Student: How does a binder grip a surface where aromatic and aliphatic side chains lie beside charged ones, which are costly to strip of water? The target is the endonuclease domain of the replication-associated protein (Rep) of Bean golden yellow mosaic virus, and the binder is a nanobody.

The target sequence is: RVQSKNYFLTYPRCTIPKEEALSQLQKIHTTTNKKFIKVCEERHDNGEPHLHALIQFEGKFICTNKRLFDLVSTTRSAHFHPNIQGAKSSSDVKEYIDKDGVTIEWGQF

The starting nanobody is: QLQLVESGGGLVQAGGSMRLSCAASRNIVSYAMGWHRQAPGKQRELVAKIFLGSTRYADSVKGRFTISRDNTKNTVYLQMNSLKVEDTAVYYCAAFDLDDLSLYWGQGTQVTVSS

Predicted complex (target, then binder):
């Protein structure tokens, strides 16, 4: 159970493109409105793909469903379950993922 | 608070080699460590990153630079080979704490590559 305005999500070995991931995250029903979402595609030198996301809500959101942010690939019938962390500093997270890879965003930070 | 101190910068001729060090004030096992650089008039850019043995390099330095870490010394290294004039920049050590999601920066060390 996590309670935060800001969420940092890490999807190890996730092949979903950032545009599709952003779309899926936008569509998740949440009781607190989403303000900003940024998704970062990262590929390490061993070729392993990773996805990071920062989600900022307009107020504190309580996440009790650990499957809430799962991403689904319809072309591969695969589910990607993220590590879910609340972030005290959304700006540090955003700066980290801005430098880390190829990104896409929605909303106002 | 994590403190990062870079060292090893200086003047080097093109084609030469240099090793940068970043000493951390505490254990860095749980940190994603990286080197960034900022050339005059340009934005800071990622050079190399290491976490749990996994590495990533900017395309401009692949095959020439190597990031490594020694957790017993709380130190991260950047070995820079085949240096080019365009590698001239202030090099910054960065640490991202994956437990509390805080980002820390060093003060930077100047690397100047002369032709």

Tutor: The structures and outcomes here are all model predictions, so experiments might tell a different story. Numbering runs sequentially along each chain, without an antibody scheme. Each round alters the best design so far, the incumbent, and is compared with it.

Student: Round 1 is R56Y, in CDR2. The arginine hydrogen-bonds to the backbone of target D100. What does tyrosine do?

Tutor: It ranks lower. Y56 rests against target K99, while binder K49 loses its salt bridge to target D100 and its hydrogen bond to target Y96. A new salt bridge from binder R44 to target E95 apparently fails to compensate.

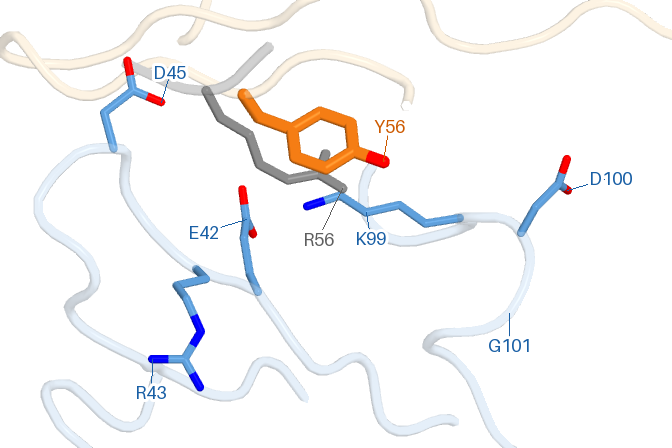
R56Y is shown near target K99 and D100, with the old side chain gray, the new one orange and target residues blue. In every panel, a dashed line is a polar contact in that particular model; a bond that most other predictions lack is treated as absent in the text.

Student: Round 2 is D99E+L101M, in CDR3. Binder D99 only grazes target Q85, whereas L101 sits against target F8, Q85, A87 and V93.

Tutor: The pair is predicted to be strongly deleterious, and no reliable binding arrangement emerges. The leucine's more extensive contacts make its replacement the likelier cause, but the two effects cannot be separated.

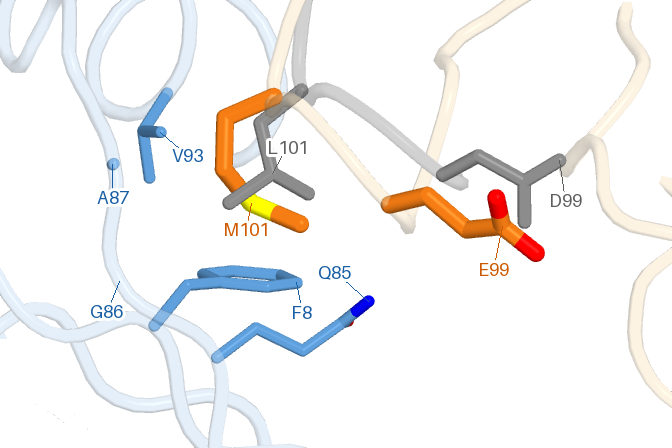
D99E+L101M is shown with target F8, Q85, A87 and V93.

Student: Round 3 changes that same leucine alone, as L101N. How does it fare?

Tutor: It ranks far lower, again without a dependable pose. Asparagine is close to leucine in size, but its polar amide probably suits the greasy surface of target F8 and V93 poorly.

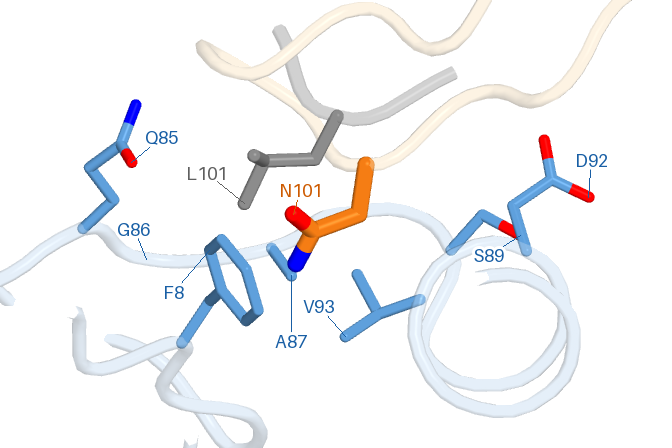
L101N is laid onto the earlier design's pose, beside target F8, Q85, A87 and V93.

Student: Round 4 is R56E, replacing the arginine that bonds to the backbone of target D100.

Tutor: The charge reversal is predicted to be strongly deleterious, and the nanobody cannot be placed with confidence. Glutamate cannot donate that hydrogen bond and may be repelled by target E42, D45 and D100.

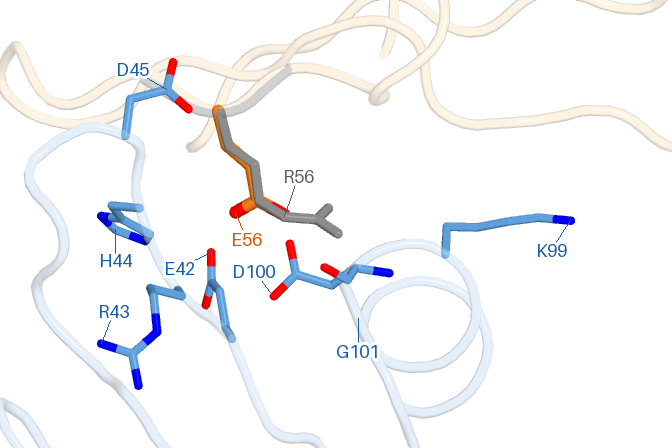
R56E is laid onto the earlier design's pose, near target E42, D45 and D100.

Student: What about round 5, L98F? This CDR3 leucine meets target Q85 through a backbone hydrogen bond.

Tutor: L98F ranks higher and becomes the incumbent. F98 keeps the backbone bond and adds packing against target F8, H52 and Y96. Its broad ring probably fills an aromatic niche that leucine leaves open. That seems to outweigh losing binder S54's hydrogen bond to target H44 and binder F96's contact with target F8.

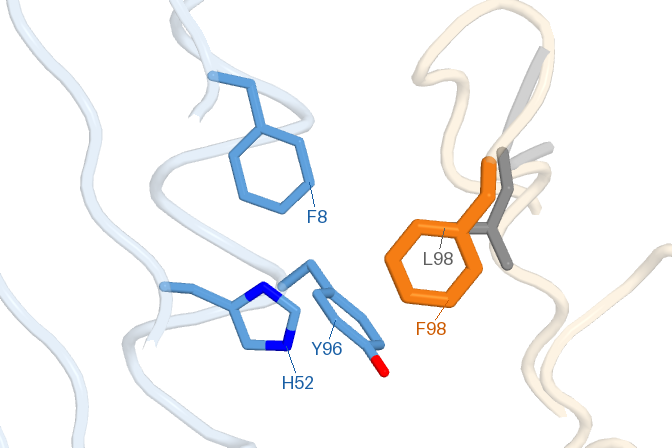
L98F is shown with target F8, H52 and Y96.

Student: Round 6 is L101K. The leucine still lies against target F8, Q85, A87 and V93.

Tutor: This ranks far lower. The nanobody adopts a different pose, with K101 against target V72. Burying a charge on the original hydrophobic patch is presumably too costly.

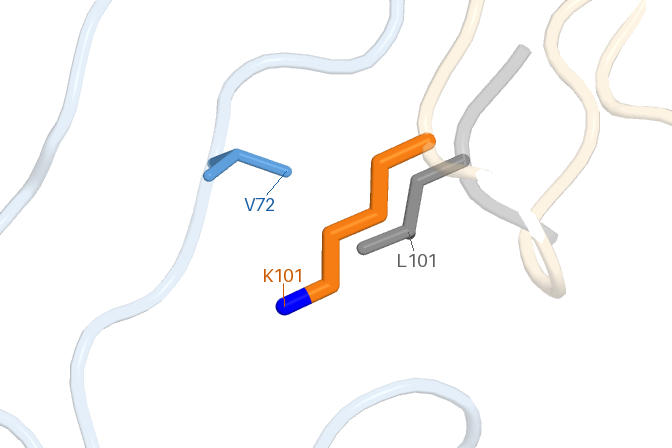
L101K is shown near target V72, with the old binder laid onto the new pose.

Student: Round 7 applies R56Y with binder F98 in place. The arginine still bonds to the backbone of target D100. What happens?

Tutor: It is predicted to be deleterious. The pose shifts, Y56 leans on target K99, and binder K49 gives up its salt bridges to target E42 and D100, contacting target Y96 instead. Losing those charge pairs plausibly explains the drop.

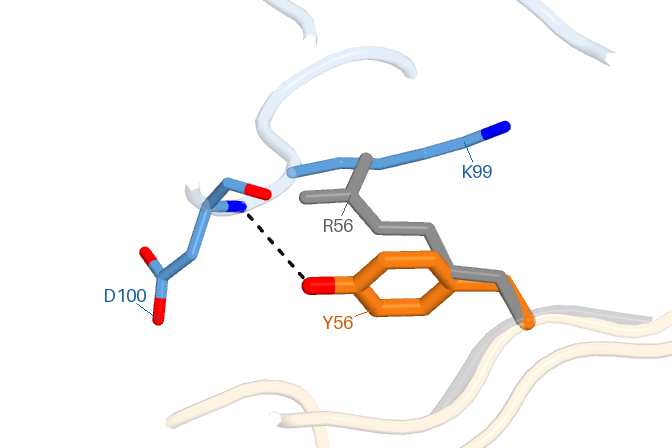
R56Y is shown with target K99 and D100, the old binder laid onto the new pose.

Student: Round 8 is V29I+R56Y. V29, in CDR1, has no lasting target contact, and R56 has the same backbone partner.

Tutor: The combination ranks lower. I29 makes no steady contact either. In a shifted pose, Y56 touches target K99 and keeps the bond to the backbone of target D100. Binder K49 nevertheless loses its salt bridge to that aspartate, which suggests the backbone bond alone is not enough.

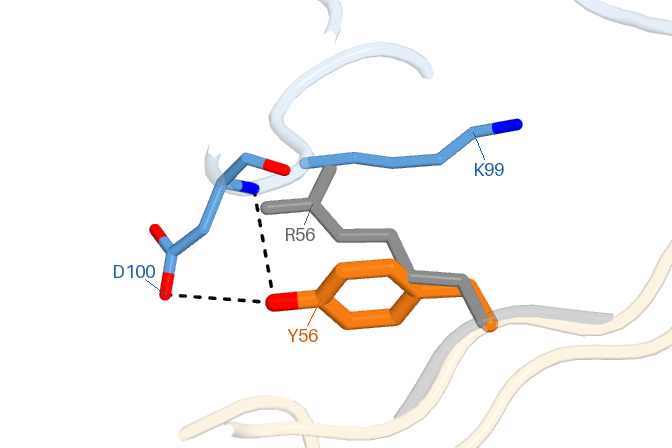
R56Y is shown beside target K99 and D100, with the old binder superposed on the new pose.

Student: Round 9 is S54N+T55Q, in CDR2. S54 rests on target H44, and T55 pairs backbone to backbone with target D45.

Tutor: Together they are predicted to be deleterious. N54 still meets target H44, but Q55 only brushes target H44 and D45, and binder R56 loses its bond to target D100. The longer side chains may unsettle the loop, though neither can be blamed individually.

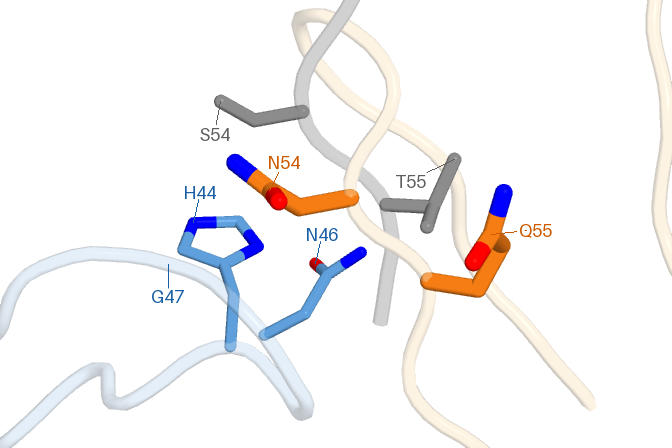
S54N+T55Q is shown with target H44, N46 and G47.

Student: Round 10 is F51R, at a CDR2 position with no steady target contact. How does it rank?

Tutor: Higher, so R51 joins F98 in the incumbent. R51 has no persistent contact either, although binder R56 now lies against target R43. The contacts do not really explain the gain; an indirect effect on loop shape or charge is possible.

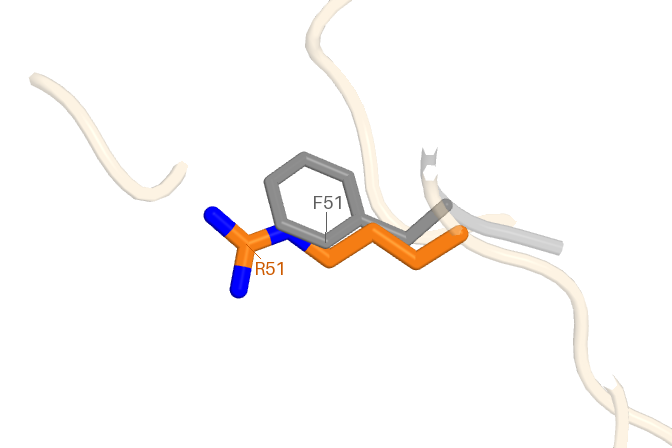
F51R is shown with no target residue close enough to be drawn.

Student: Round 11 is R56Y+L101M. R56 lies against target R43 despite their like charges, and L101 covers target F8, Q85, A87 and V93.

Tutor: The variant ranks far lower. M101 reaches the same partners as leucine, while Y56 moves to target K99. Binder K49 loses its bridge to target D100 and sits near the positive target K99. That poorer charge arrangement may contribute, as may methionine's flexibility.

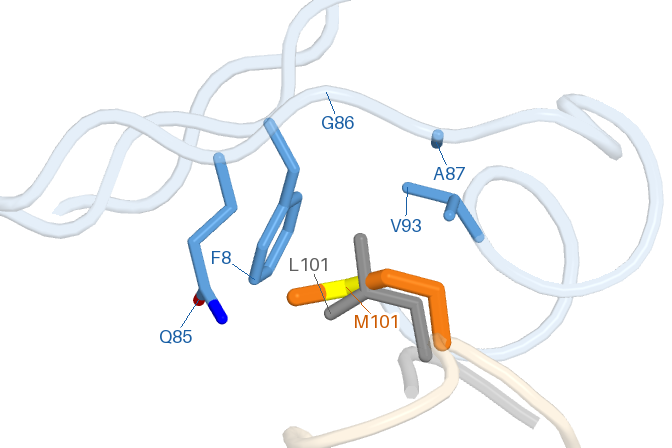
L101M is shown with target F8, Q85, A87 and V93.

Student: Round 12 is R56Y+S102Y. R56 again starts against target R43, and S102, in CDR3, just skims target D92.

Tutor: These are predicted to be strongly deleterious together. The pose shifts, leaving Y56 without a steady partner and Y102 scarcely reaching target K88. Binder K49 loses its bridges to target E42 and D100, a likely cost that cannot be assigned to either substitution alone.

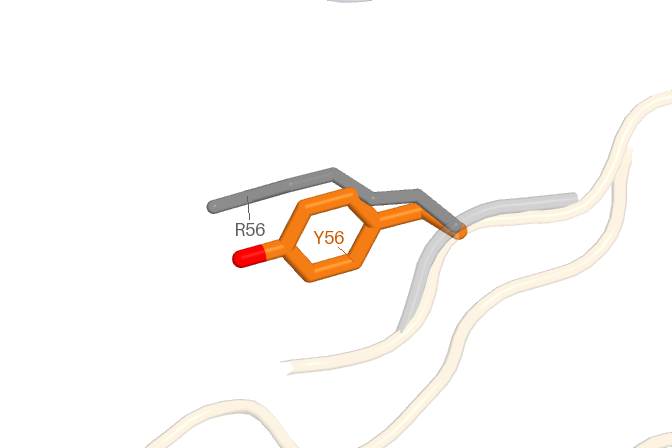
R56Y is shown with the old binder laid onto the new pose and no target residue near enough to draw.

Student: Round 13 is R56Y+D100E. Binder D100, in CDR3, has no steady target contact, and R56 still touches target R43.

Tutor: This pair is predicted to be beneficial, and both substitutions enter the incumbent. Y56 now settles against target R43 and H44, removing the meeting of like charges. Binder K49 keeps its salt bridges and gains a hydrogen bond to the backbone of target R43, while E100 makes no lasting contact.

Every earlier tyrosine variant loses the bridge from binder K49 to target D100, so the ring may be acceptable when it leaves that bridge intact. Why it sits differently here is unclear. R56Y never appears alone on the design carrying R51, so the credit belongs to the pair.

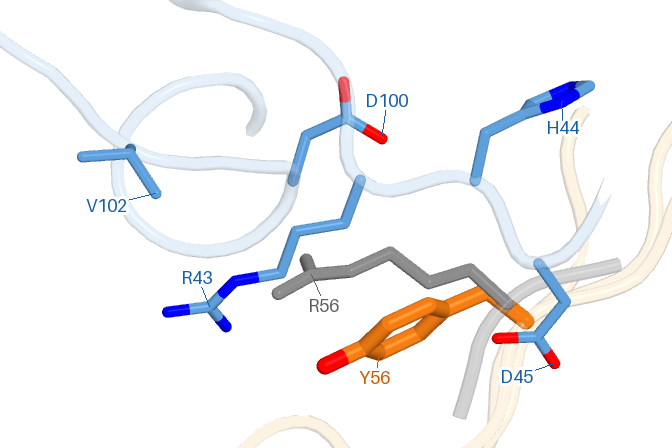
R56Y is shown with target R43, H44, D45 and D100.

Student: Round 14 is F98I. The ring contacts target F8, H52 and Y96, and the backbone bonds to target Q85.

Tutor: Isoleucine ranks far lower. It retains target F8 and the backbone bond but no longer reaches target H52 or Y96, and binder K49 loses its bridge to target D100. As with leucine, a smaller aliphatic side chain seems unable to span this niche.

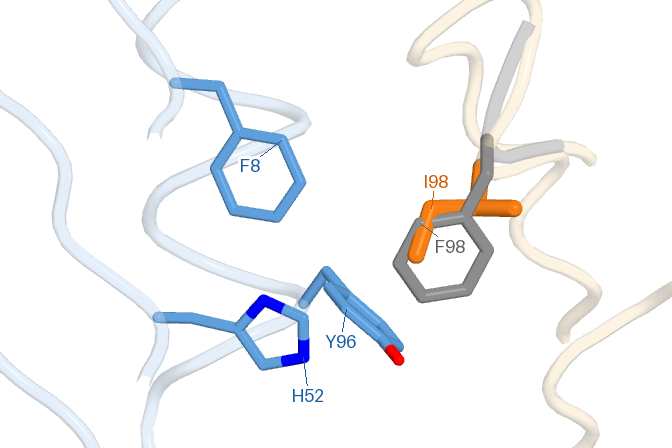
F98I is shown with target F8, H52 and Y96.

Student: Round 15 is K49Y. This CDR2 lysine forms salt bridges with target E42 and D100 and bonds to the backbone of target R43.

Tutor: The substitution is predicted to be strongly deleterious, with no trustworthy pose. A bulky neutral ring cannot balance those carboxylates, so an electrostatic anchor is probably lost.

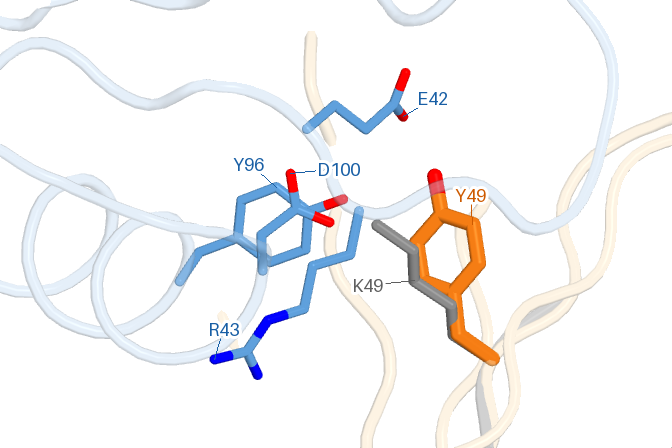
K49Y is laid onto the earlier design's pose, near target E42, R43, Y96 and D100.

Student: Round 16 is S102A, where the serine makes only glancing contact with target D92.

Tutor: It is predicted to be about neutral, and the incumbent stays. Alanine skims target D92 in the same way, suggesting that the hydroxyl contributes little.

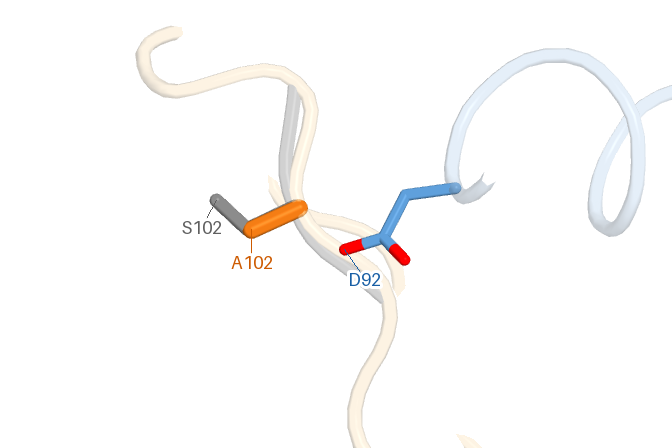
S102A is shown beside target D92.

Student: Which design ranks highest overall?

Tutor: The one carrying F51R+R56Y+L98F+D100E. It ranks far higher than the start, and its interface is predicted with confidence.

Its sequence is: QLQLVESGGGLVQAGGSMRLSCAASRNIVSYAMGWHRQAPGKQRELVAKIRLGSTYYADSVKGRFTISRDNTKNTVYLQMNSLKVEDTAVYYCAAFDFDELSLYWGQGTQVTVSS

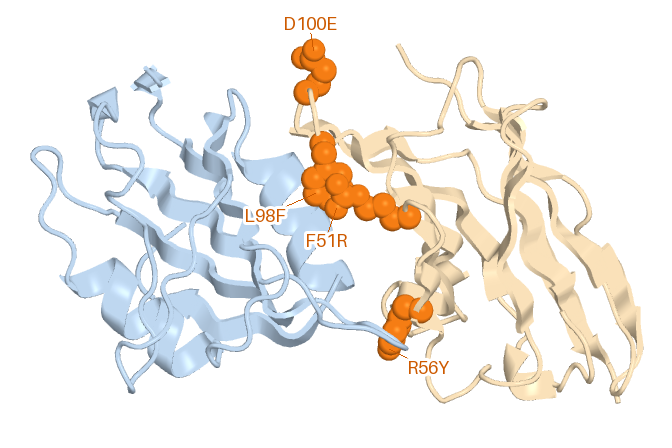
The whole final complex is shown with the target pale blue, the binder pale orange and side chains that differ from the start as orange spheres.

Student: What does this target want from a binder, then?

Tutor: The predictions favor hydrophobic packing from CDR3 alongside charge pairing from CDR2. Binder position 98 does best with an aromatic ring spanning target F8, H52 and Y96. Position 101 favors leucine against target F8, Q85, A87 and V93, and position 49 favors lysine between target E42 and D100. Binder F96, L103 and W105 add packing along the target helix around E95 and Y96, though no round varies them.

Binder position 56 depends on context: tyrosine is favored only in the combination where it lies on target R43 and H44 and the lysine's bridges survive. The predictions argue against glutamate at 56, polar or charged side chains at 101, smaller aliphatic ones at 98, and substitutions that pull binder K49 away from its acidic partners.